Side-chain variants of a nanobody against a Pseudomonadota peptidase

Target, a peptidase from Pseudomonadota: MIKSFAHKGLQAFFERGTKAGIRPDHAAKLGRLLARLDVATCDRDMNVPGWGLHPLTGDLKDHWAVSVNGNWRMTFTFEGTDAVLVDYMDYH

Starting nanobody, numbered sequentially along the chain: QLQLVESGGGLVQAGGSMRLSCAASGTDSIPGAGWHRQAPGKQRELVAKITDELTNYDDSVKGRFTISRDNTKNTVYLQMNSLKVEDTAVYYCAALGVSDVIKRYWGQGTQVTVSS

Predicted structure:
Amino acid sequence: MIKSFAHKGLQAFFERGTKAGIRPDHAAKLGRLLARLDVATCDRDMNVPGWGLHPLTGDLKDHWAVSVNGNWRMTFTFEGTDAVLVDYMDYH
Amino acid sequence: QLQLVESGGGLVQAGGSMRLSCAASGTDSIPGAGWHRQAPGKQRELVAKITDELTNYDDSVKGRFTISRDNTKNTVYLQMNSLKVEDTAVYYCAALGVSDVIKRYWGQGTQVTVSS
């Protein structure tokens, strides 16, 4: 289950459906990613073909990323069976 | 918009079984669905969630309850076995509808009463 967000706009999209804090053309994909993450109990549950699940390093050690569109990613980590610090960013 | 209609609730003796159904209608894609319940004087709590083949259960119902989905009928089910008096609650269907936005939708609820 998703328990926390690091990105306020993504949180508002998930909780209320408002698109102001995200790119509108990402809404469909973010919806699919968030729906699965909310059921997931571990990072491997996000290993869906085409999503490019991969671990992050450095300051984001133990975080994972999946592809949204282009250079954009949704990232997360797990505390037990809960997804936390869900974030949404453009990789440069 | 997405609409959810629950059915299958009622009175059952402890140790019995019951199947709840949640029919979804509307134009939204439904990547995630679930059941919640609210017992008298308690907060609404998660019972089970499903997306595709992936499921997640509250510990109090594991091994007794099974969530499933029939995409051809756009319907989500909760099979409840080995029912206990503490399972008495109003059961709510919930779904994540995806079209232009992601939005959580709720059904009207169905009463489940387990008598000893």

Every structure and every effect on binding described here is computed rather than measured.

Trial 1. The nanobody takes G32L in CDR1 and K49M in CDR2, and predicted affinity is far lower. In the starting design, K49 forms a salt bridge with target D38 and rests against target V39, while G32 just grazes target A35. Methionine cannot supply the charge, and leucine may crowd the space beside the glycine. The variant has no reliable pose in which to check either inference, and the start remains the working design.

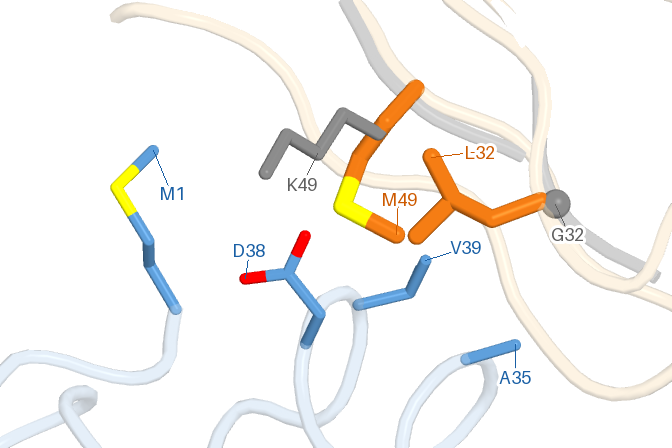
K49M and G32L, laid onto the earlier design's pose near target M1, A35, D38 and V39, with old side chains gray, new ones orange and target residues blue. These views use one predicted model apiece and draw its polar contacts as dashes; the description keeps to bonds found in a majority of the models.

Trial 2. With N56D in CDR2 and V101M in CDR3, the modelled interface deteriorates sharply. N56 hydrogen-bonds to the backbone of target V39, and V101 lies against target G17 and K19. Aspartate lacks the amide hydrogens that let asparagine donate such a bond. That may explain the loss, but the variant cannot be placed with confidence, and the methionine could also contribute.

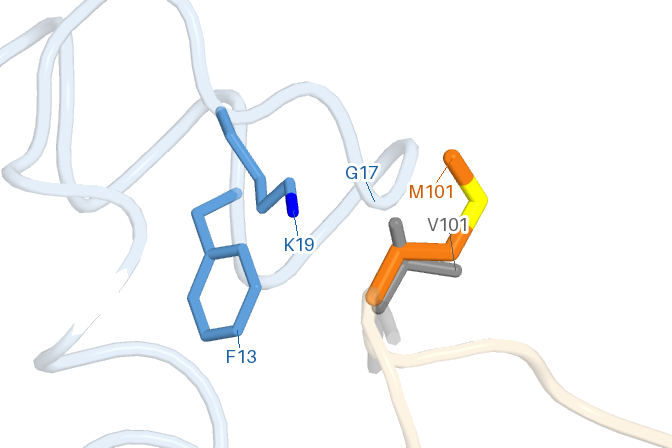
V101M beside target F13, G17 and K19.

Trial 3. Two CDR2 swaps, L54D and N56M, give much lower predicted affinity. L54 nestles among target R36, V39, A40 and D45. An aspartate there would give up nonpolar contact and bring negative charge near target D45, while M56 could not reproduce the asparagine's hydrogen bond. No dependable pose emerges.

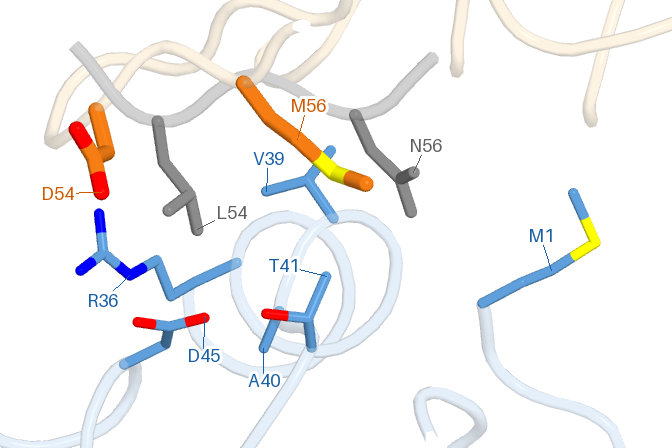
L54D and N56M with target M1, R36, V39, A40, T41 and D45.

Trial 4. K49S is paired with I102R in CDR3, and the modelled interface deteriorates severely. Serine is short and uncharged, so it cannot replace the salt bridge to target D38. I102 sits against target F13, F14 and G31, a largely nonpolar patch that probably suits isoleucine better than arginine. The variant's own contacts are uncertain.

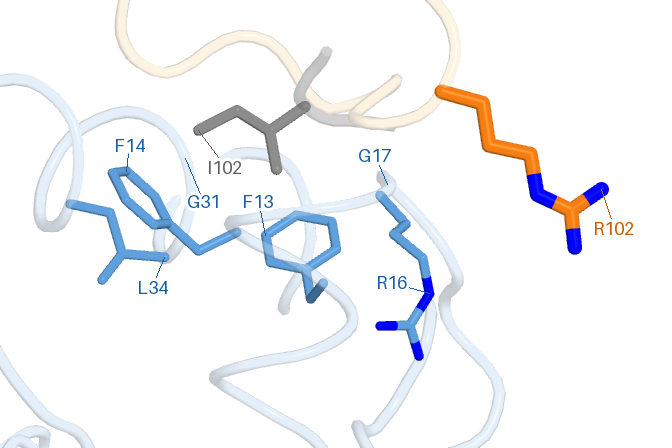
I102R, laid onto the earlier design's pose, with target F13, F14, R16, G17, G31 and L34.

Trial 5. After T51L and D52G in CDR2, together with I102G, predicted affinity is far lower. In the working design T51 contacts target R36 and V39, and D52 forms a salt bridge with that same arginine. The glycines remove both this acid and the hydrophobic side chain at 102, and may loosen their loops. With no trustworthy pose, the leucine's part cannot be read.

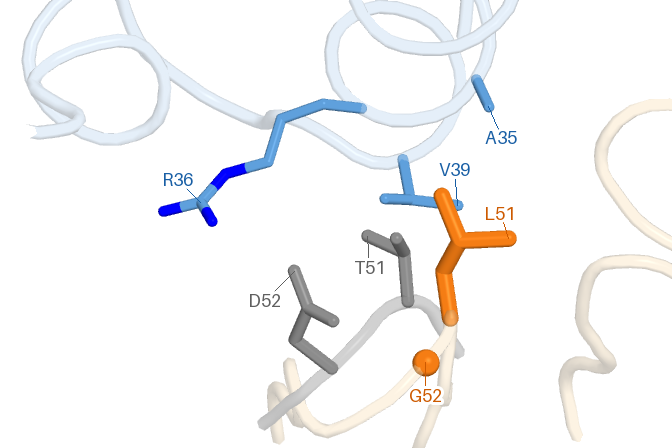
T51L and D52G near target A35, R36 and V39.

Trial 6. L54V and the CDR3 swap D100R make the modelled interface deteriorate greatly. Valine may be too short to fill the leucine's place between target R36 and D45. D100 hydrogen-bonds through its backbone to target K19, and an arginine would set a positive charge near that lysine. Either could explain why the variant finds no clear pose.

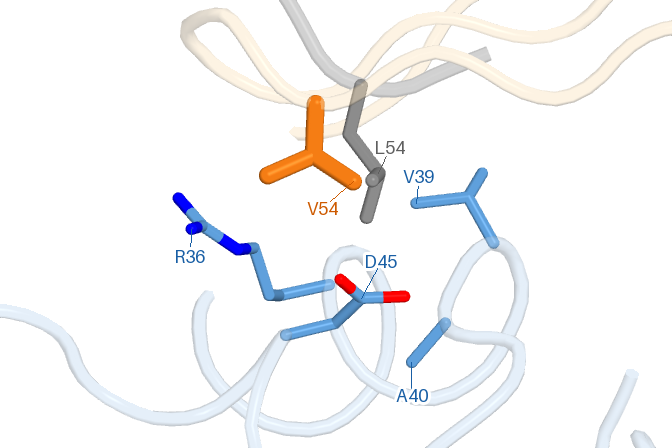
L54V among target R36, V39, A40 and D45.

Trial 7. P31F, K49F and R104K alter all three CDRs, and predicted affinity is much lower. P31 touches target A35, while K49 and R104 each pair with target D38. The phenylalanines add bulk and remove the charge at 49, and lysine at 104 keeps its charge with less reach. A disturbed fit around target D38 is plausible, although the new arrangement is unresolved.

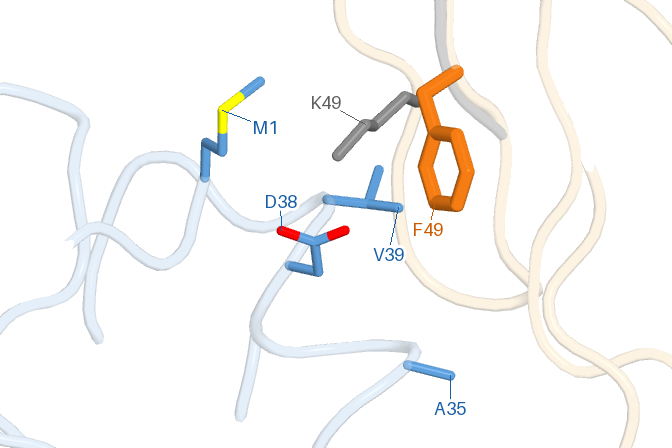
K49F, laid onto the earlier design's pose, with target M1, A35, D38 and V39.

Trial 8. When I50Y, N56Y and I102W are introduced together, the modelled interface deteriorates sharply. I50, in CDR2, only brushes target V39, whereas N56 bonds to that residue's backbone and I102 meets target F13 and F14. The large rings may not fit these spaces, and tyrosine is unlikely to preserve the asparagine's bonding geometry. The variant cannot be positioned reliably.

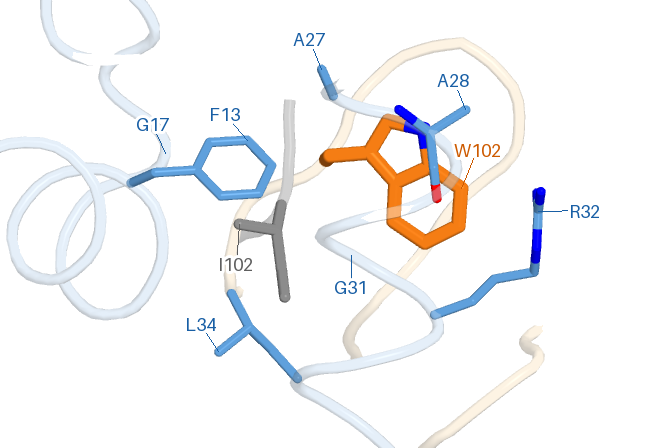
I102W with target F13, G17, A27, A28, G31, R32 and L34.

Trial 9. Two CDR2 swaps, T51L and T55I, give higher predicted affinity. L51 keeps the threonine's contacts with target R36 and V39 and extends to target A35, while position 55 skims target V39 as before. Elsewhere, nanobody P31 and L96 lose their packing against target A35, and D100 loses its backbone bond to target K19. Broader nonpolar contact from L51 may outweigh those losses, though the swaps are not tested separately. Both enter the working design.

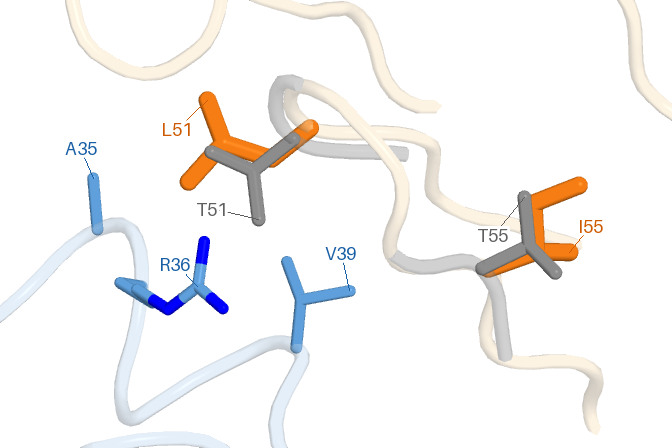
T51L and T55I beside target A35, R36 and V39.

Trial 10. With L54W and I55L, predicted affinity is far lower, and neither swap is kept. L54 fits among target R36, V39, A40 and D45, whereas I55 has only marginal contact. No credible pose is available, but aspartate, valine and tryptophan at 54 have each accompanied a large loss. This suggests that the site needs a nonpolar side chain of about leucine's size.

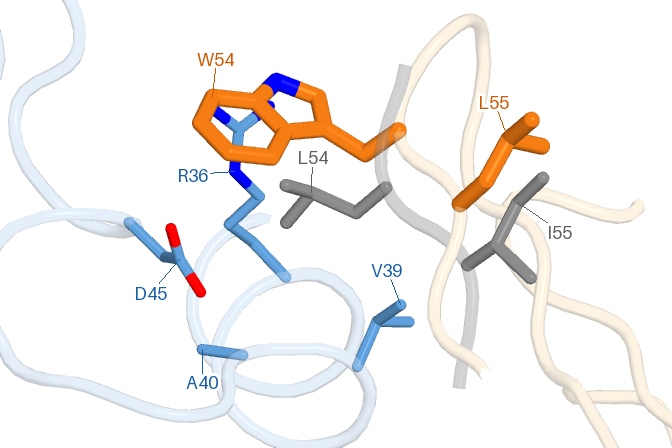
L54W and I55L with target R36, V39, A40 and D45.

Trial 11. I55T restores the starting threonine alongside D100N, and the modelled interface improves. T55 lightly touches target V39 and T41. D100 forms a salt bridge with target K19 in the working design, and N100 exchanges it for glancing contacts with target F13, K19, A27 and A28. The contacts do not explain the gain, though they suggest this bridge is dispensable. The working design now differs from the start by T51L and D100N.

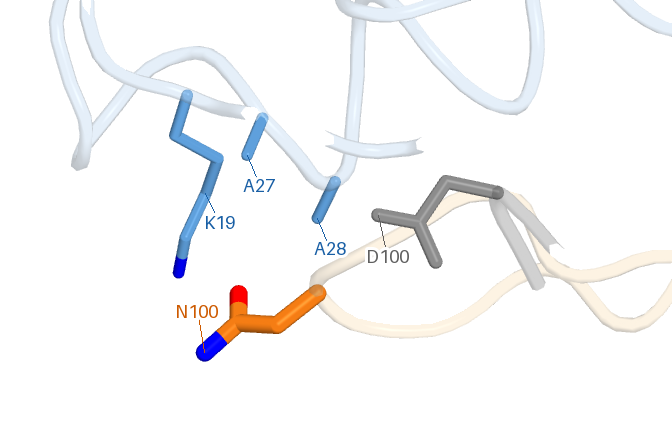
D100N near target K19, A27 and A28, with the old binder laid onto the new pose.

Trial 12. L51V, D52W and R104L leave predicted affinity much lower, and all are set aside. Valine would shorten the side chain that spans target A35, R36 and V39, and tryptophan would abolish the salt bridge from D52 to target R36. R104 no longer has a stable target contact in the working design. The CDR2 swaps therefore offer the readier explanation, but none of the three is isolated and the pose is uncertain.

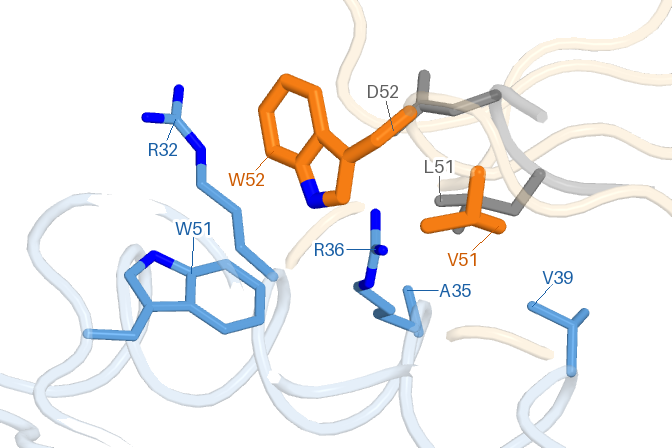
L51V and D52W with target R32, A35, R36, V39 and W51.

Trial 13. K49H is combined with N56L, and the modelled interface deteriorates severely. H49 still meets target V39 but loses the salt bridge to target D38. L56 lies against target R36, V39 and D45 without the backbone hydrogen bond. The nanobody shifts, drawing L51 off target A35 and V39 and moving framework L46 from target M1 to V39. New contacts, from D52 to target R32 and from L54 to target V48, apparently do not compensate. The lost polar bonds may help fix the orientation, and the working design retains them.

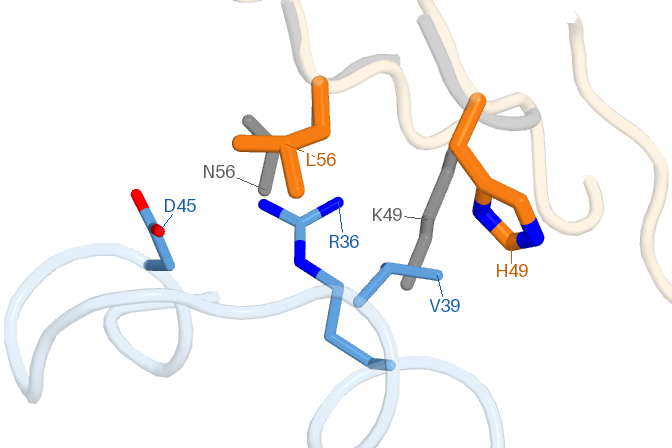
N56L and K49H near target R36, V39 and D45, with the old binder laid onto the new pose.

Trial 14. After E53Q in CDR2 and N100Q in CDR3, predicted affinity is lower. The salt bridge from E53 to target R36 disappears, and neutral Q53 finds no lasting partner. Nanobody L54 also loses contact with target A40, while Q100 remains peripheral, near target K19 and A27. Since glutamine nearly matches glutamate in shape, the missing charge is a plausible cause, though not an isolated one. Neither swap is carried forward.

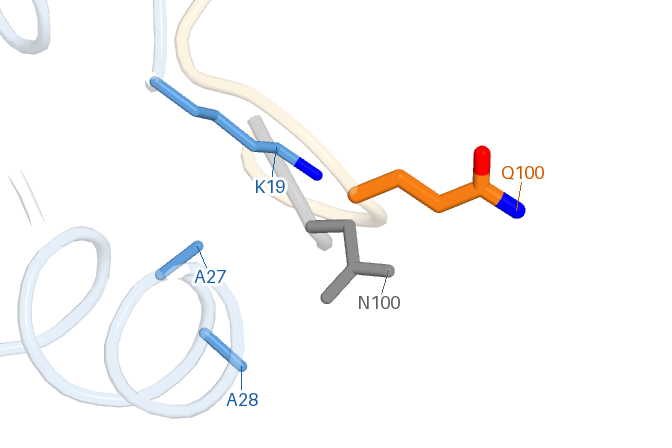
N100Q beside target K19, A27 and A28.

Trial 15. Three CDR3 swaps, S99R, I102G and R104T, make the modelled interface deteriorate. Where I102 packs against target F13, F14 and G31, glycine manages only a faint touch on target G17. R99 loses the serine's slight contacts with target A27 and A28, and position 104 is unengaged before and after. The lost hydrophobic packing may account for the decline. The working design is unchanged.

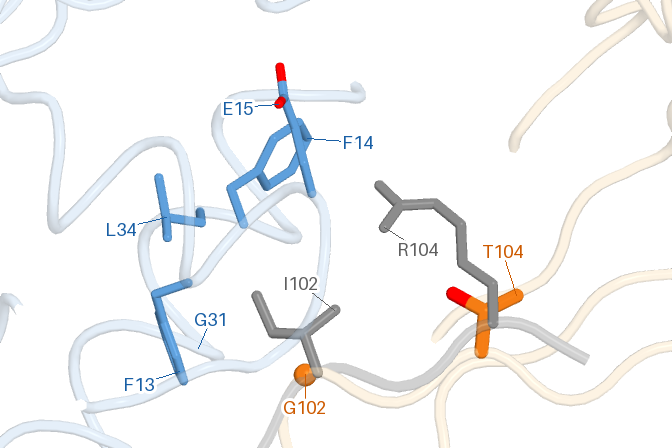
I102G and R104T with target F13, F14, E15, G31 and L34.

Trial 16. With E53R and V98T, predicted affinity is far lower, and the pair is dropped. R53 cannot form the salt bridge to target R36, and L54 again parts from target A40. In CDR3, T98 keeps the valine's contact with target G31 but not with target R32. A larger loss than in trial 14 would fit repulsion between arginines, although the accompanying swaps differ.

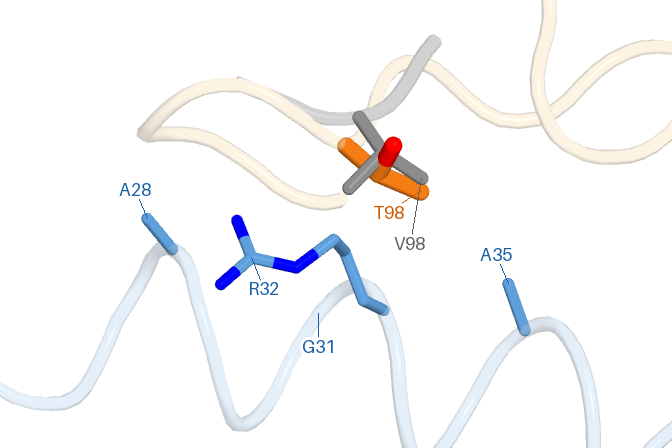
V98T near target A28, G31, R32 and A35.

Trial 17. CDR3 takes V98E, N100Y and V101Q, and predicted affinity is higher. E98 gives up the valine's packing against target G31 and R32, Y100 only grazes target G31, and Q101 loses a slight contact with target K19. The new side chains' own contacts thus do not explain the gain. Elsewhere, D52 adds a salt bridge to target R32, and I102 leaves target F13 and reaches target E15 and R16, so the benefit may be indirect. All three swaps join the working design.

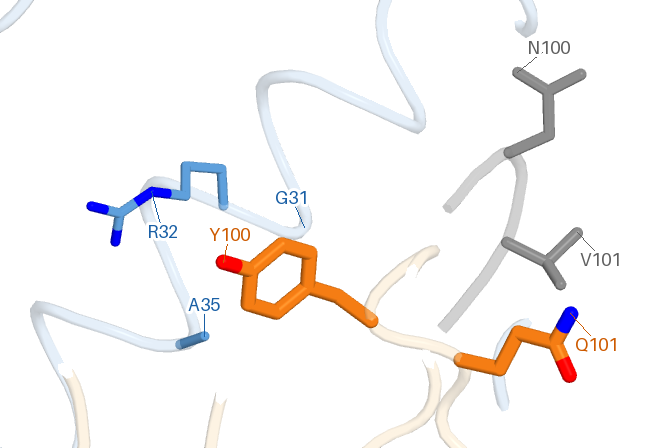
N100Y and V101Q near target G31, R32 and A35, with the old binder laid onto the new pose.

Trial 18. N56A, Y100N and I102G come together, and the modelled interface deteriorates greatly. A56 still touches target V39 but cannot make the hydrogen bond. G102 loses the packing against target E15, R16 and G17, and N100 makes no persistent contact. The pose moves, bringing E98 against target R32, while D52 loses its bridge to that arginine and K49 leaves target M1. Weakening the hold of CDR2 and CDR3 at once probably unseats the nanobody, and the swaps are not kept.

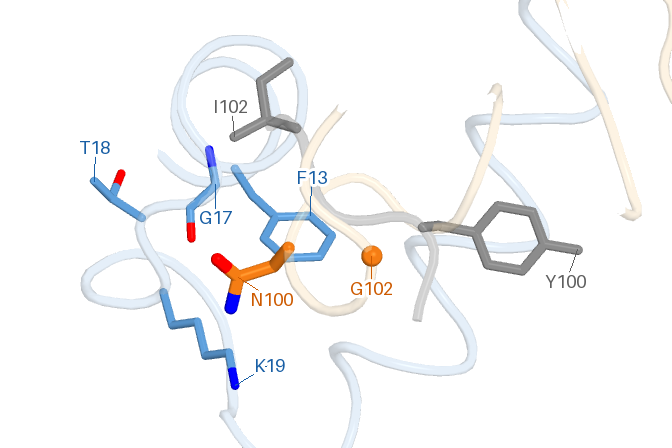
Y100N and I102G near target F13, G17, T18 and K19, with the old binder laid onto the new pose.

The best design is that of trial 17. It differs from the start by T51L, V98E, D100Y and V101Q, its modelled pose is confident, and its predicted affinity is far higher.

Final nanobody: QLQLVESGGGLVQAGGSMRLSCAASGTDSIPGAGWHRQAPGKQRELVAKILDELTNYDDSVKGRFTISRDNTKNTVYLQMNSLKVEDTAVYYCAALGESYQIKRYWGQGTQVTVSS

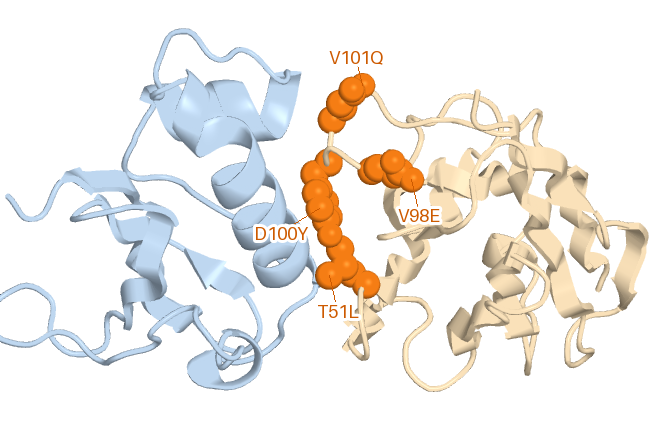
The whole final complex, with the target pale blue, the binder pale orange and the side chains that differ from the start as orange spheres.

The predictions favor a binder whose CDR2 grips the target helix bearing R32, A35, R36, D38 and V39. Charges should be complementary: lysine at nanobody position 49 for target D38, aspartate at 52 for target R32 and R36, and glutamate at 53 for target R36. Leucines at 51 and 54 cover the surface around target V39, and asparagine at 56 bonds to its backbone. Outside CDR2, framework L46 meets target M1, and isoleucine at 102 holds CDR3 against target E15, R16 and G17. Nanobody positions 98, 100 and 101 make little direct contact in the final model and can accommodate polar side chains.

The predictions disfavor removing or reversing the CDR2 charges, replacing the amide at 56, making position 54 smaller, bulkier or acidic, and placing glycine, arginine or tryptophan at 102. Because every trial combines swaps, these preferences are inferred from recurring patterns. Together they point to medium-sized aliphatic side chains for packing, held in register by matched charges and a hydrogen bond to the target's backbone.